The target is an anti-sigma factor antagonist from Pseudonocardia, possibly shown here as a single domain of the protein. Proteins of this family help control transcription by binding anti-sigma factors, which frees the sigma factors those proteins hold back. All the structures described here, and every rise, fall or tie in affinity, are computational estimates rather than measurements.

Target sequence: MKPAGDELRPDGCEPTAGYPRQEQLIDVRRIDRPDAVVVAVSGAVDILTAPRLRAAVAVALERPDGRPVLVDLTDVKFFGSPGLNVLAESAEQASAKPGFQPLRVVVDSNRPVLRPIELTGYDAILALYHDIEDAVSGKSFN

The binder is a 78-residue miniprotein built from three helices.

Starting binder sequence: SDDDDELIELVIRIYFLLRRLAVFVIETGRGIDRVIGLIDRFIRRLEESDNEDVQDFIEHFEHMRRNLIYVRYLLRNQ

The predicted pose of the binder on its target:
């Protein structure tokens, strides 16, 4: 029997040890530079993983030590609407902090991230940068 | 064209509504199969579109479907 992958039947796969890890394939780490706090993200940002991104950005915004906070999405392979919500929420949180520094989003030309941002119109409310150096210098491309 | 722009705007609006429904069924554990079915049927309709923006956005519906299938598995194996 060959199950059709687009039917409502499972594709015949049963979970293996560590099965939940495929849906949790996100890596979020903080990188402290003299001139910025970078929240570096790889993998997928979706309904299941967005809470990890939200938490990491919130921590970065609480302790920036006078530096801008950059969210580096250049290695993200999928960026769903929960990620857009996190970015919008985080940008608003940044604007409420004393000594306001806008949240800066590094995306380069990473189509899996840039495409959903453009299609949903979030490029009108987010500051987007090609790389970390542009982000530090405030040279947004949008 | 204006018709193509209206189509992708409608698709995105439907996506956000389905996402709200997906979050609800994840939180309650009820109705997951029905929402998976709705997403699957909608994907099949979208696959017939010649609109490139629509085609690019199908993967977002597929990803949502995959998330729900995973949650369904977790709920059945508690």
């Amino acid at each position: 029997m060959k199950p059709a992958g687009d039917e409502l039947r499972p594709d015949g796969c049963e979970p293996t040890a560590g099965y939940p890890r495929q849906e949790q394939l996100i890596d979020v780490r903080r990188i402290d530079r003299p001139d910025a706090v970078v929240v570096a993200v790889s993998g997928a940002v979706d309904i299941l993983t967005a809470p990890r991104l939200r938490a990491a950005v919130a921590v970065a915004l609480e302790r920036p030590d006078g530096r801008p906070v950059l969210v580096d999405l250049t290695d993200v392979k999928f960026f769903g609407s929960p990620g857009l919500n996190v970015l919008a929420e985080s940008a608003e949180q940044a604007s409420a902090k004393p000594g306001f520094q806008p949240l800066r989003v590094v995306v380069d030309s990473n189509r899996p991230v840039l495409r959903p941002i453009e299609l949903t119109g979030y490029d009108a409310i987010l500051a987007l940068y090609h790389d970390i150096e542009d982000a530090v210098s405030g040279k947004s491309f949008n | 064209s204006d018709d193509d722009d209206e189509l992708i705007e409608l698709v995105i609006r439907i996506y956000f509504l389905l996402r709200r429904l997906a979050v609800f069924v994840i939180e309650t554990g009820r109705g997951i199969d029905r929402v998976i079915g709705l997403i699957d049927r909608f994907i099949r309709r979208l696959e017939e579109s010649d609109n490139e923006d629509v085609q690019d956005f199908i993967e977002h519906f597929e990803h949502m479907r995959r998330n729900l299938i995973y949650v369904r598995y977790l709920l059945r194996n508690q």

The modelled site on the target is a mixed surface. Its loops offer the aromatic residues Y19 and F78, the nonpolar I47 and L48, and the acidic D46. Its helices add S81, P82, P116, L119 and T120, along with two positive charges, R111 and R115. The binder meets this surface with helices 1 and 3. On helix 1, I12, Y15, F16 and R19 lie along S81, L119 and T120. On helix 3, D53 and D56 pair with the target's arginines, H63 hydrogen-bonds to D46, and Y70 and Y73 cover Y19. Each round below tests one or more replacements on the template, the best design so far.

Round 1 tests H60Q. In the template, H60 sits on helix 3 and rests against the target's F78 and P116. Predicted affinity is far higher with Q, so Q60 enters the template. The new side chain gives up P116 but keeps F78 and gains a hydrogen bond to the backbone of F79. That bond is the likely source of the gain.

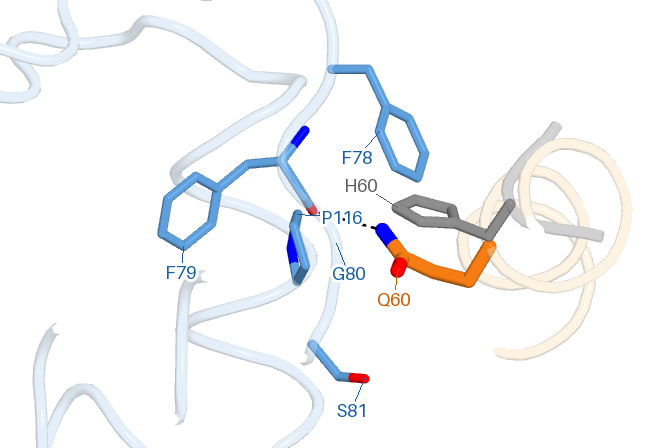
Close-up of H60Q near the target's F78, F79, G80, S81 and P116, with the old side chain gray, the new one orange and the target's residues blue. These views use one predicted model apiece and draw its polar contacts as dashes; the discussion ignores those that don't recur across predictions.

Round 2 returns to the same position with Q60M. Here Q60 touches F78 and bonds to the backbone of F79. M60 underperforms the template by a wide margin in silico, and the model cannot place the variant with confidence, so Q60 stays. M is of similar length but its side chain is nonpolar, so it probably cannot replace the lost hydrogen bond.

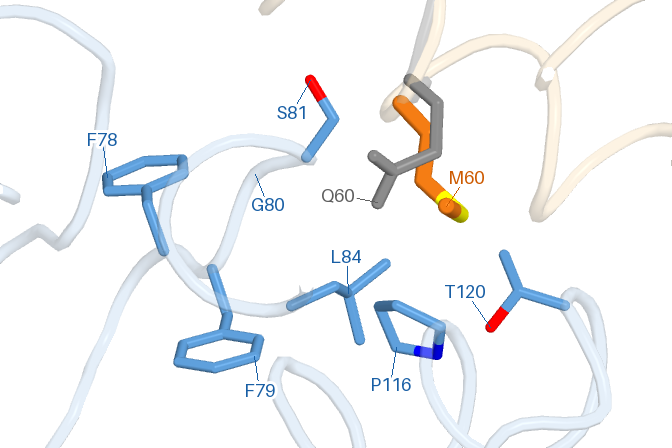
Close-up of Q60M, drawn with the target's F78, F79, S81, L84 and P116.

Round 3 pairs D56Q + Y73R, both on helix 3. D56 forms salt bridges with the target's R111 and R115, while Y73 lies against Y19. The pair scores far below the template, with no reliable placement, and is dropped. Q has no charge to offer the two arginines and little nonpolar surface in exchange, which may explain part of the loss. The round cannot separate that from the effect of R73.

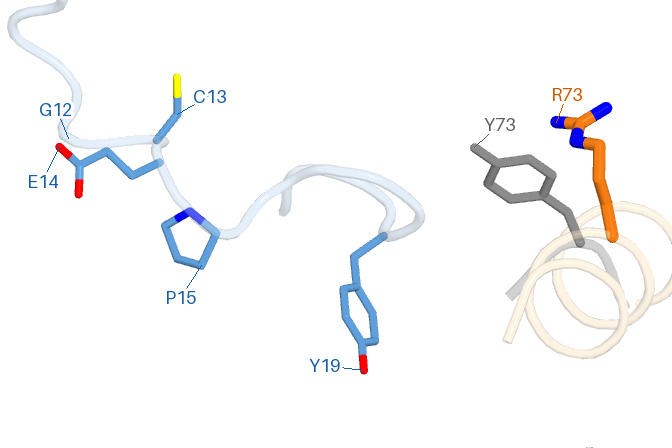
Close-up of Y73R, drawn with the target's G12, C13, E14, P15 and Y19.

Round 4 makes a single replacement, R66S. R66 is on helix 3 at the rim of the interface, where it makes only marginal contact with the target's Q24. The score hardly moves, and the template is kept. S66 has the same faint contact with Q24, so a long charged side chain seems to earn little at this spot.

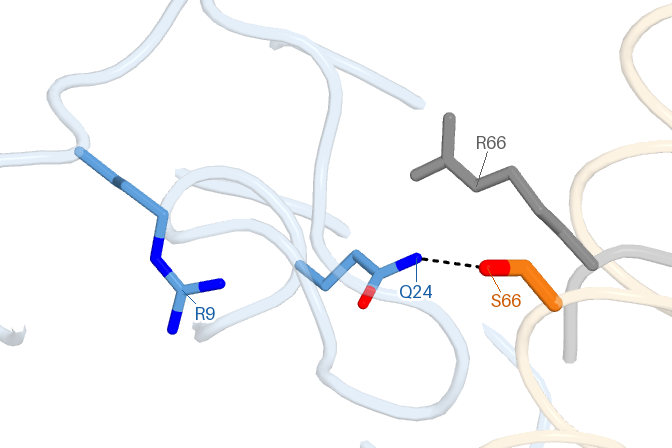
Close-up of R66S, drawn with the target's R9 and Q24.

Round 5 combines I12V + F57L, trimming one side chain on helix 1 and another on helix 3. Both I12 and F57 pack against the target's L119 and T120. The variant is superior by the score, a plain gain, and both replacements join the template. V12 now touches only T120 and L57 only L119, but the whole pose shifts: Y15 moves its hydrogen bond to the backbone of S81, F16 reaches T120 and Y70 reaches Q22. The smaller side chains may allow this resettling, though the contacts don't show which one matters.

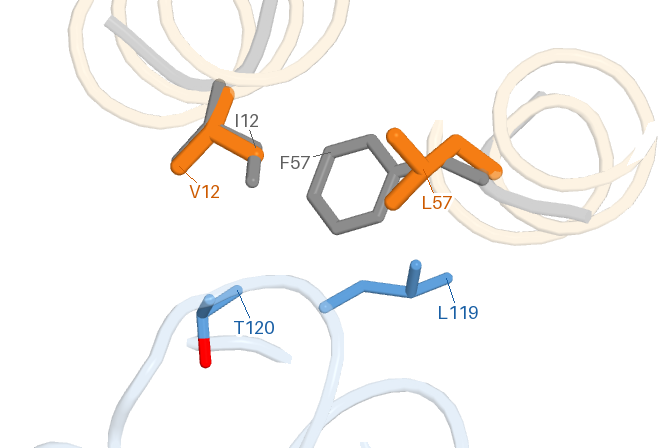
Close-up of I12V and F57L, drawn with the target's L119 and T120.

Round 6 brings E59V + Q60Y + N67V, all on helix 3. E59 lies against the target's F78, Q60 holds the backbone of F79, and N67 hydrogen-bonds to D46 while also touching L48. Predicted affinity is far lower, the interface is no longer modelled with confidence, and the template stands. V cannot hydrogen-bond to D46 through its side chain, a plausible cost at position 67, but three changes at once leave the blame shared.

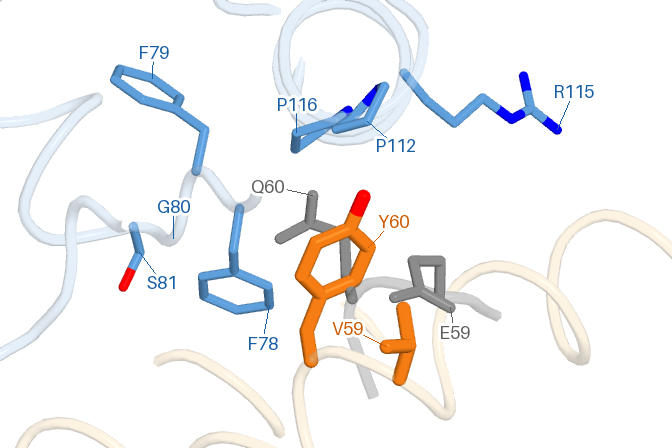
Close-up of E59V and Q60Y, drawn with the target's F78, F79, S81, R115 and P116.

Round 7 tries L57I + R66I + I69V, again on helix 3. L57 packs on the target's L119, R66 only grazes Q24, and I69 rests on Y19. This trio is much inferior by the score and yields no trustworthy pose, so none of it is kept. All three new side chains are nonpolar and branch close to the backbone. That shape may suit L119 or Y19 poorly, but the round doesn't show which replacement does the damage.

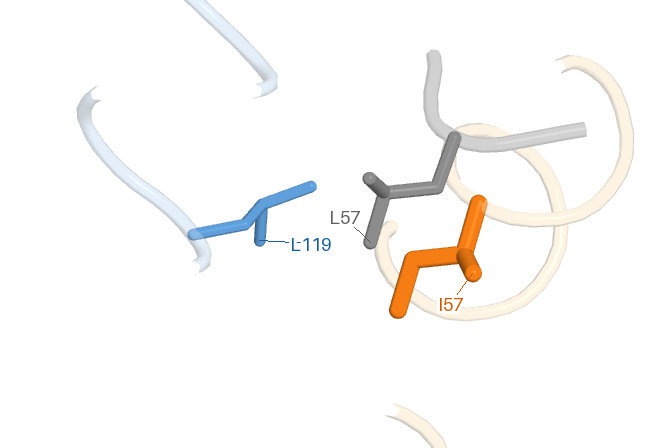
Close-up of L57I, drawn with the target's L119.

Round 8 isolates Y15F on helix 1. Y15 touches the target's S81 and hydrogen-bonds to its backbone. F15 underperforms heavily in silico, and Y15 remains. The new ring still covers S81 and adds T120, and F16 gains Y122, but the hydrogen bond is gone and Y70 loses Q22. Removing the hydroxyl explains the missing bond; whether that alone accounts for so large a drop is unclear.

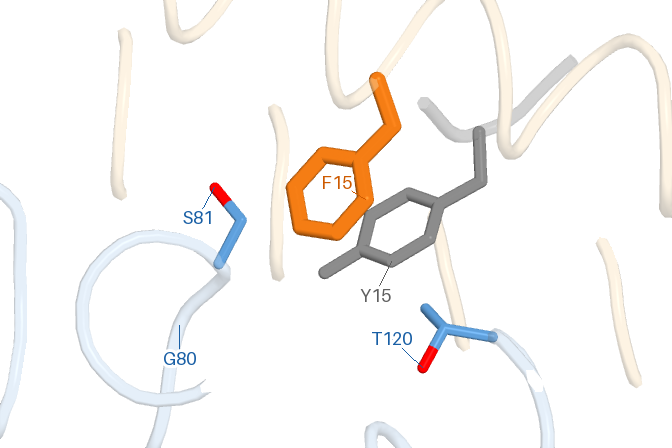
Close-up of Y15F, drawn with the target's G80, S81 and T120.

Round 9 isolates H63R on helix 3. H63 hydrogen-bonds to the target's D46 and packs against both D46 and F78. The replacement costs a great deal of predicted affinity, the model finds no dependable placement, and H63 is retained. A positive charge near an acidic residue might look attractive, so charge alone is evidently a poor guide here. The greater length of R may be hard to fit beside F78.

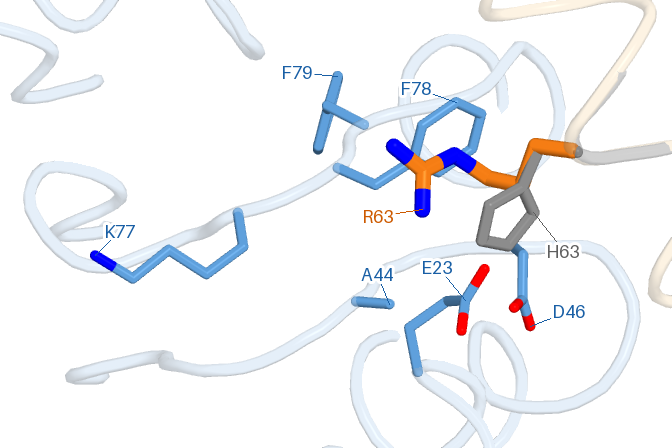
Close-up of H63R, laid onto the earlier design's pose, with the target's E23, D46, K77, F78 and F79.

Round 10 groups Y15L + H63R + Y73D. Y15 bonds to the backbone of the target's S81, H63 engages D46 and F78, and Y73 packs on T16 and Y19 while hydrogen-bonding to T16. The combination falls far behind the template, without a confident pose, and is set aside. H63R has already failed alone, so it probably contributes. The separate effects of L15 and D73 stay hidden.

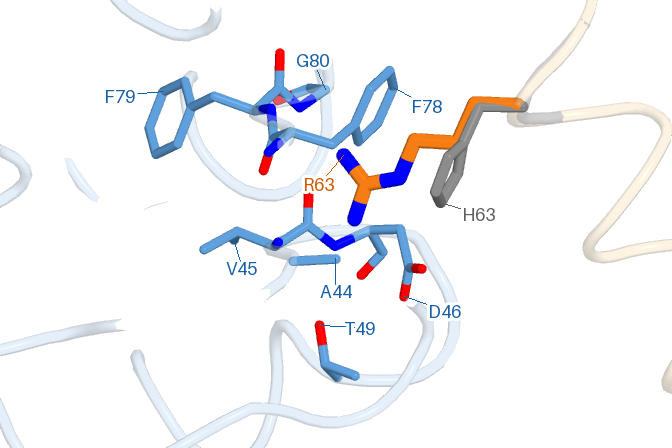
Close-up of H63R, laid onto the earlier design's pose, with the target's A44, D46, T49, F78 and F79.

Round 11 places three polar side chains on helix 1: I8T + V12Q + V23N. V12 packs on the target's T120, while I8 and V23 make only slight contact with L119 and I47. Predicted affinity drops sharply, confidence in the pose is lost, and the template is unchanged. Polar groups probably pay a cost for leaving water at a nonpolar contact, but the three effects cannot be told apart.

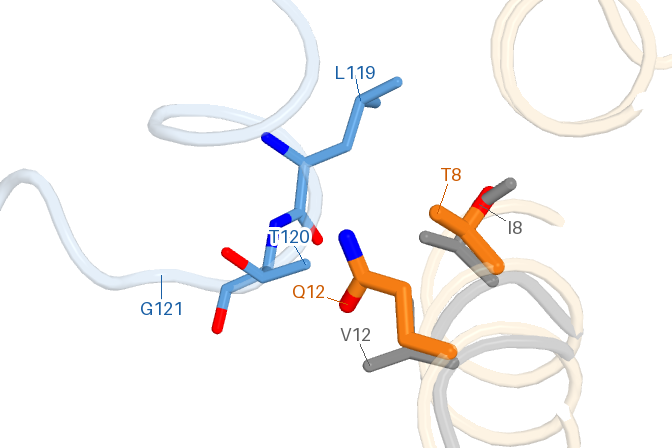
Close-up of I8T and V12Q, laid onto the earlier design's pose, with the target's L119, T120 and G121.

Round 12 joins Y15L + G37R + D56F. Y15 bonds to the backbone of the target's S81, G37 on helix 2 has no steady contact with the target, and D56 forms salt bridges with R111 and R115. The trio outperforms the template in silico, a plain improvement, and all three replacements are carried forward. L15 still packs on S81 without the hydrogen bond, and F56 trades its charge pairs for contact with R115, P116 and L119. Q60 also gains a hydrogen bond to the backbone of S81, F16 reaches Y122 and R19 reaches S81. The broad nonpolar surface of F56 is a reasonable candidate for the gain, but no variant isolates it.

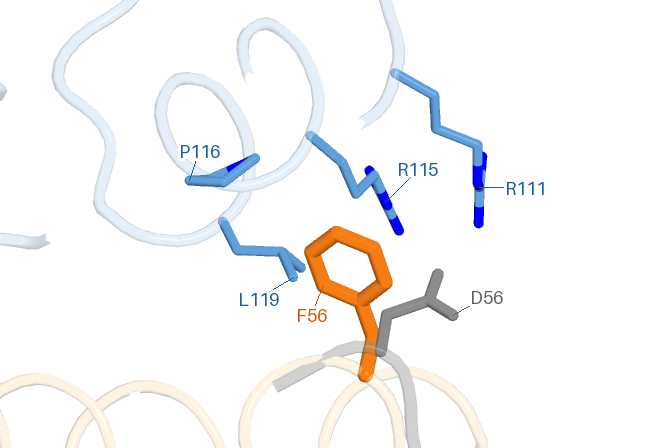
Close-up of D56F, drawn with the target's R111, R115, P116 and L119.

Round 13 tests T28I + R30E + F56Y. T28 and R30 lie at the end of helix 1 and in the loop after it, away from the target, while F56 covers R115, P116 and L119. The variant ranks far below the template, its pose is uncertain, and F56 stays. Y56 adds a polar hydroxyl to a largely nonpolar contact, which could hurt, though the other two changes may be involved.

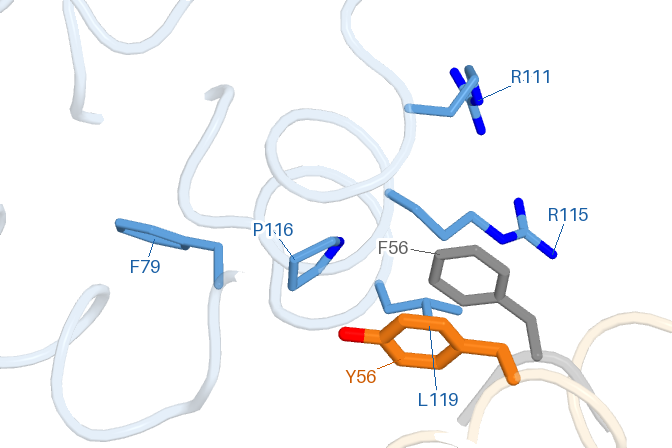
Close-up of F56Y, drawn with the target's F79, R111, R115, P116 and L119.

Round 14 pairs R30Y + Y73R. R30 has no steady contact with the target, and Y73 packs on T16 and Y19. The score is essentially level with the template, which is kept. R73 gives up T16 but still lies along Y19, perhaps because its long side chain can cover an aromatic ring. In this context, then, R is tolerated at position 73.

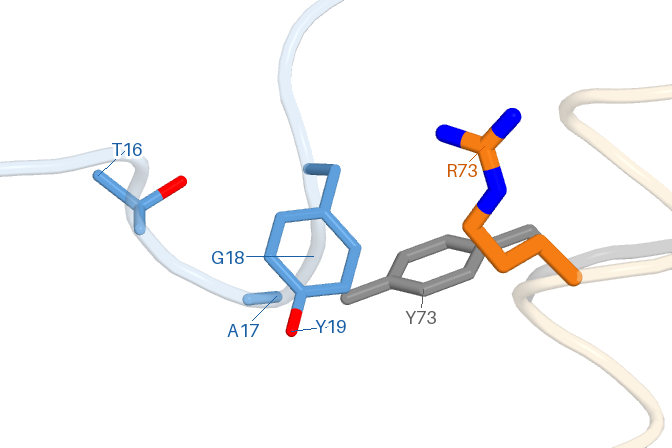
Close-up of Y73R, drawn with the target's T16, A17, G18 and Y19.

Round 15 tests L15R + L74H. L15 packs on the target's S81 from helix 1, while L74 on helix 3 makes no steady contact. The pair is far inferior by the score, and the template holds. R15 still touches S81, but E59 loses F78 and Q60 loses its hydrogen bonds to the backbones of F79 and S81. A bulky charge at position 15 may disturb its surroundings, though H74 could also contribute.

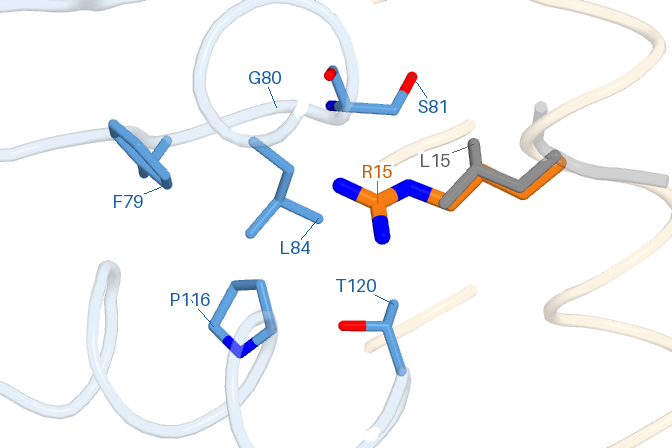
Close-up of L15R, drawn with the target's F79, S81, L84, P116 and T120.

Round 16 changes two neighbors near the end of helix 3, Y70F + Y73H. Y70 packs on the target's Y19 and L48, and Y73 on T16 and Y19. Predicted affinity is about the same, so the template is retained. F70 keeps both contacts, which suggests that the ring matters more than the hydroxyl. H73 merely grazes Y19, and V71 loses L48, without a visible penalty.

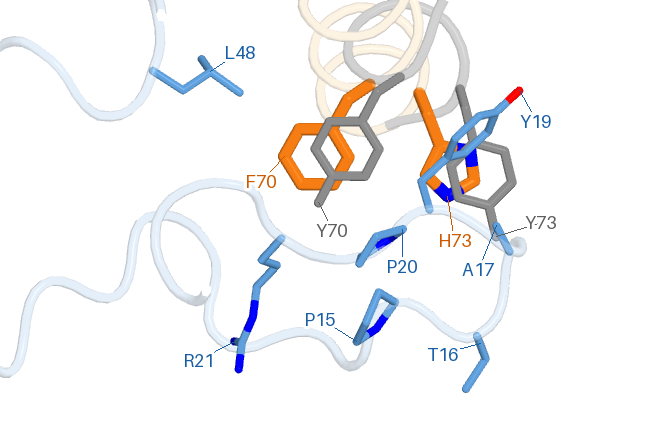
Close-up of Y70F and Y73H, drawn with the target's T16, Y19, R21 and L48.

Round 17 combines G29M + D53K + E59I. G29 is in a loop clear of the target, D53 forms a salt bridge with R115 and packs on L119, and E59 lies against F78. The variant scores far worse, with no confident placement, and is rejected. K53 would set a positive charge near the positive R115, a likely source of repulsion, but the round doesn't isolate it.

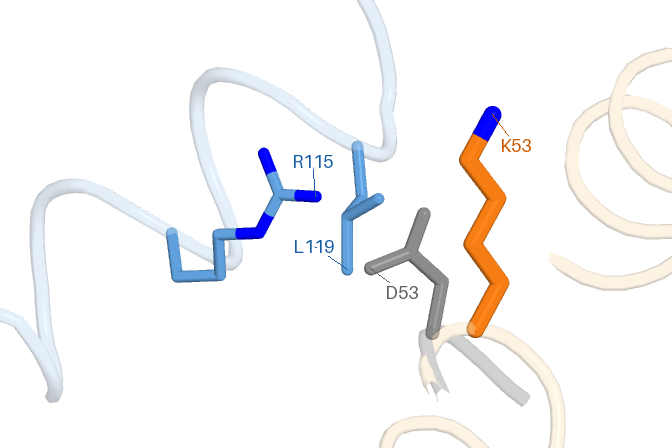
Close-up of D53K, laid onto the earlier design's pose, with the target's R115 and L119.

The best design overall is therefore the template from round 12, which carries I12V, Y15L, G37R, D56F, F57L and H60Q. Its predicted affinity is far higher than that of the starting binder.

Final binder sequence: SDDDDELIELVVRILFLLRRLAVFVIETGRGIDRVIRLIDRFIRRLEESDNEDVQFLIEQFEHMRRNLIYVRYLLRNQ

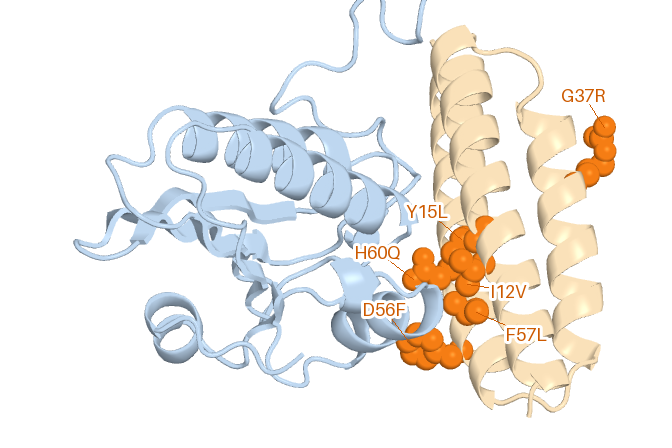
The whole final complex, with the target pale blue, the binder pale orange and the side chains that differ from the start shown as orange spheres.

What the predictions favor is a binder that matches each part of this surface separately. The clearest lesson is at position 60, where Q hydrogen-bonds to the backbone of the target's F79 and, in the final model, S81. H is weaker there and M much weaker by the score, each in a direct comparison. Position 63 favors H beside D46 and F78, and R fails there even alone.

Around L119 and T120, compact nonpolar side chains do well: V at position 12 and L at position 57, though they were adopted together. Position 56 works with F against R115, P116 and L119, so its original salt bridges are not essential. Position 15 depends on context: F is much worse than Y in one template, yet L belongs to a winning combination, while R appears in a losing one.

Keeping D53 opposite R115 and N67 opposite D46 looks prudent, as does keeping E59 beside F78, but changes at these positions were only tested in groups. At the Y19 edge, position 70 accepts F in place of Y, and position 73 accepts R or H in some contexts. The main things to avoid are losing the hydrogen bonds made by Q60, forcing R into position 63, and, more tentatively, putting polar side chains on the nonpolar face of helix 1 or a positive charge opposite R115.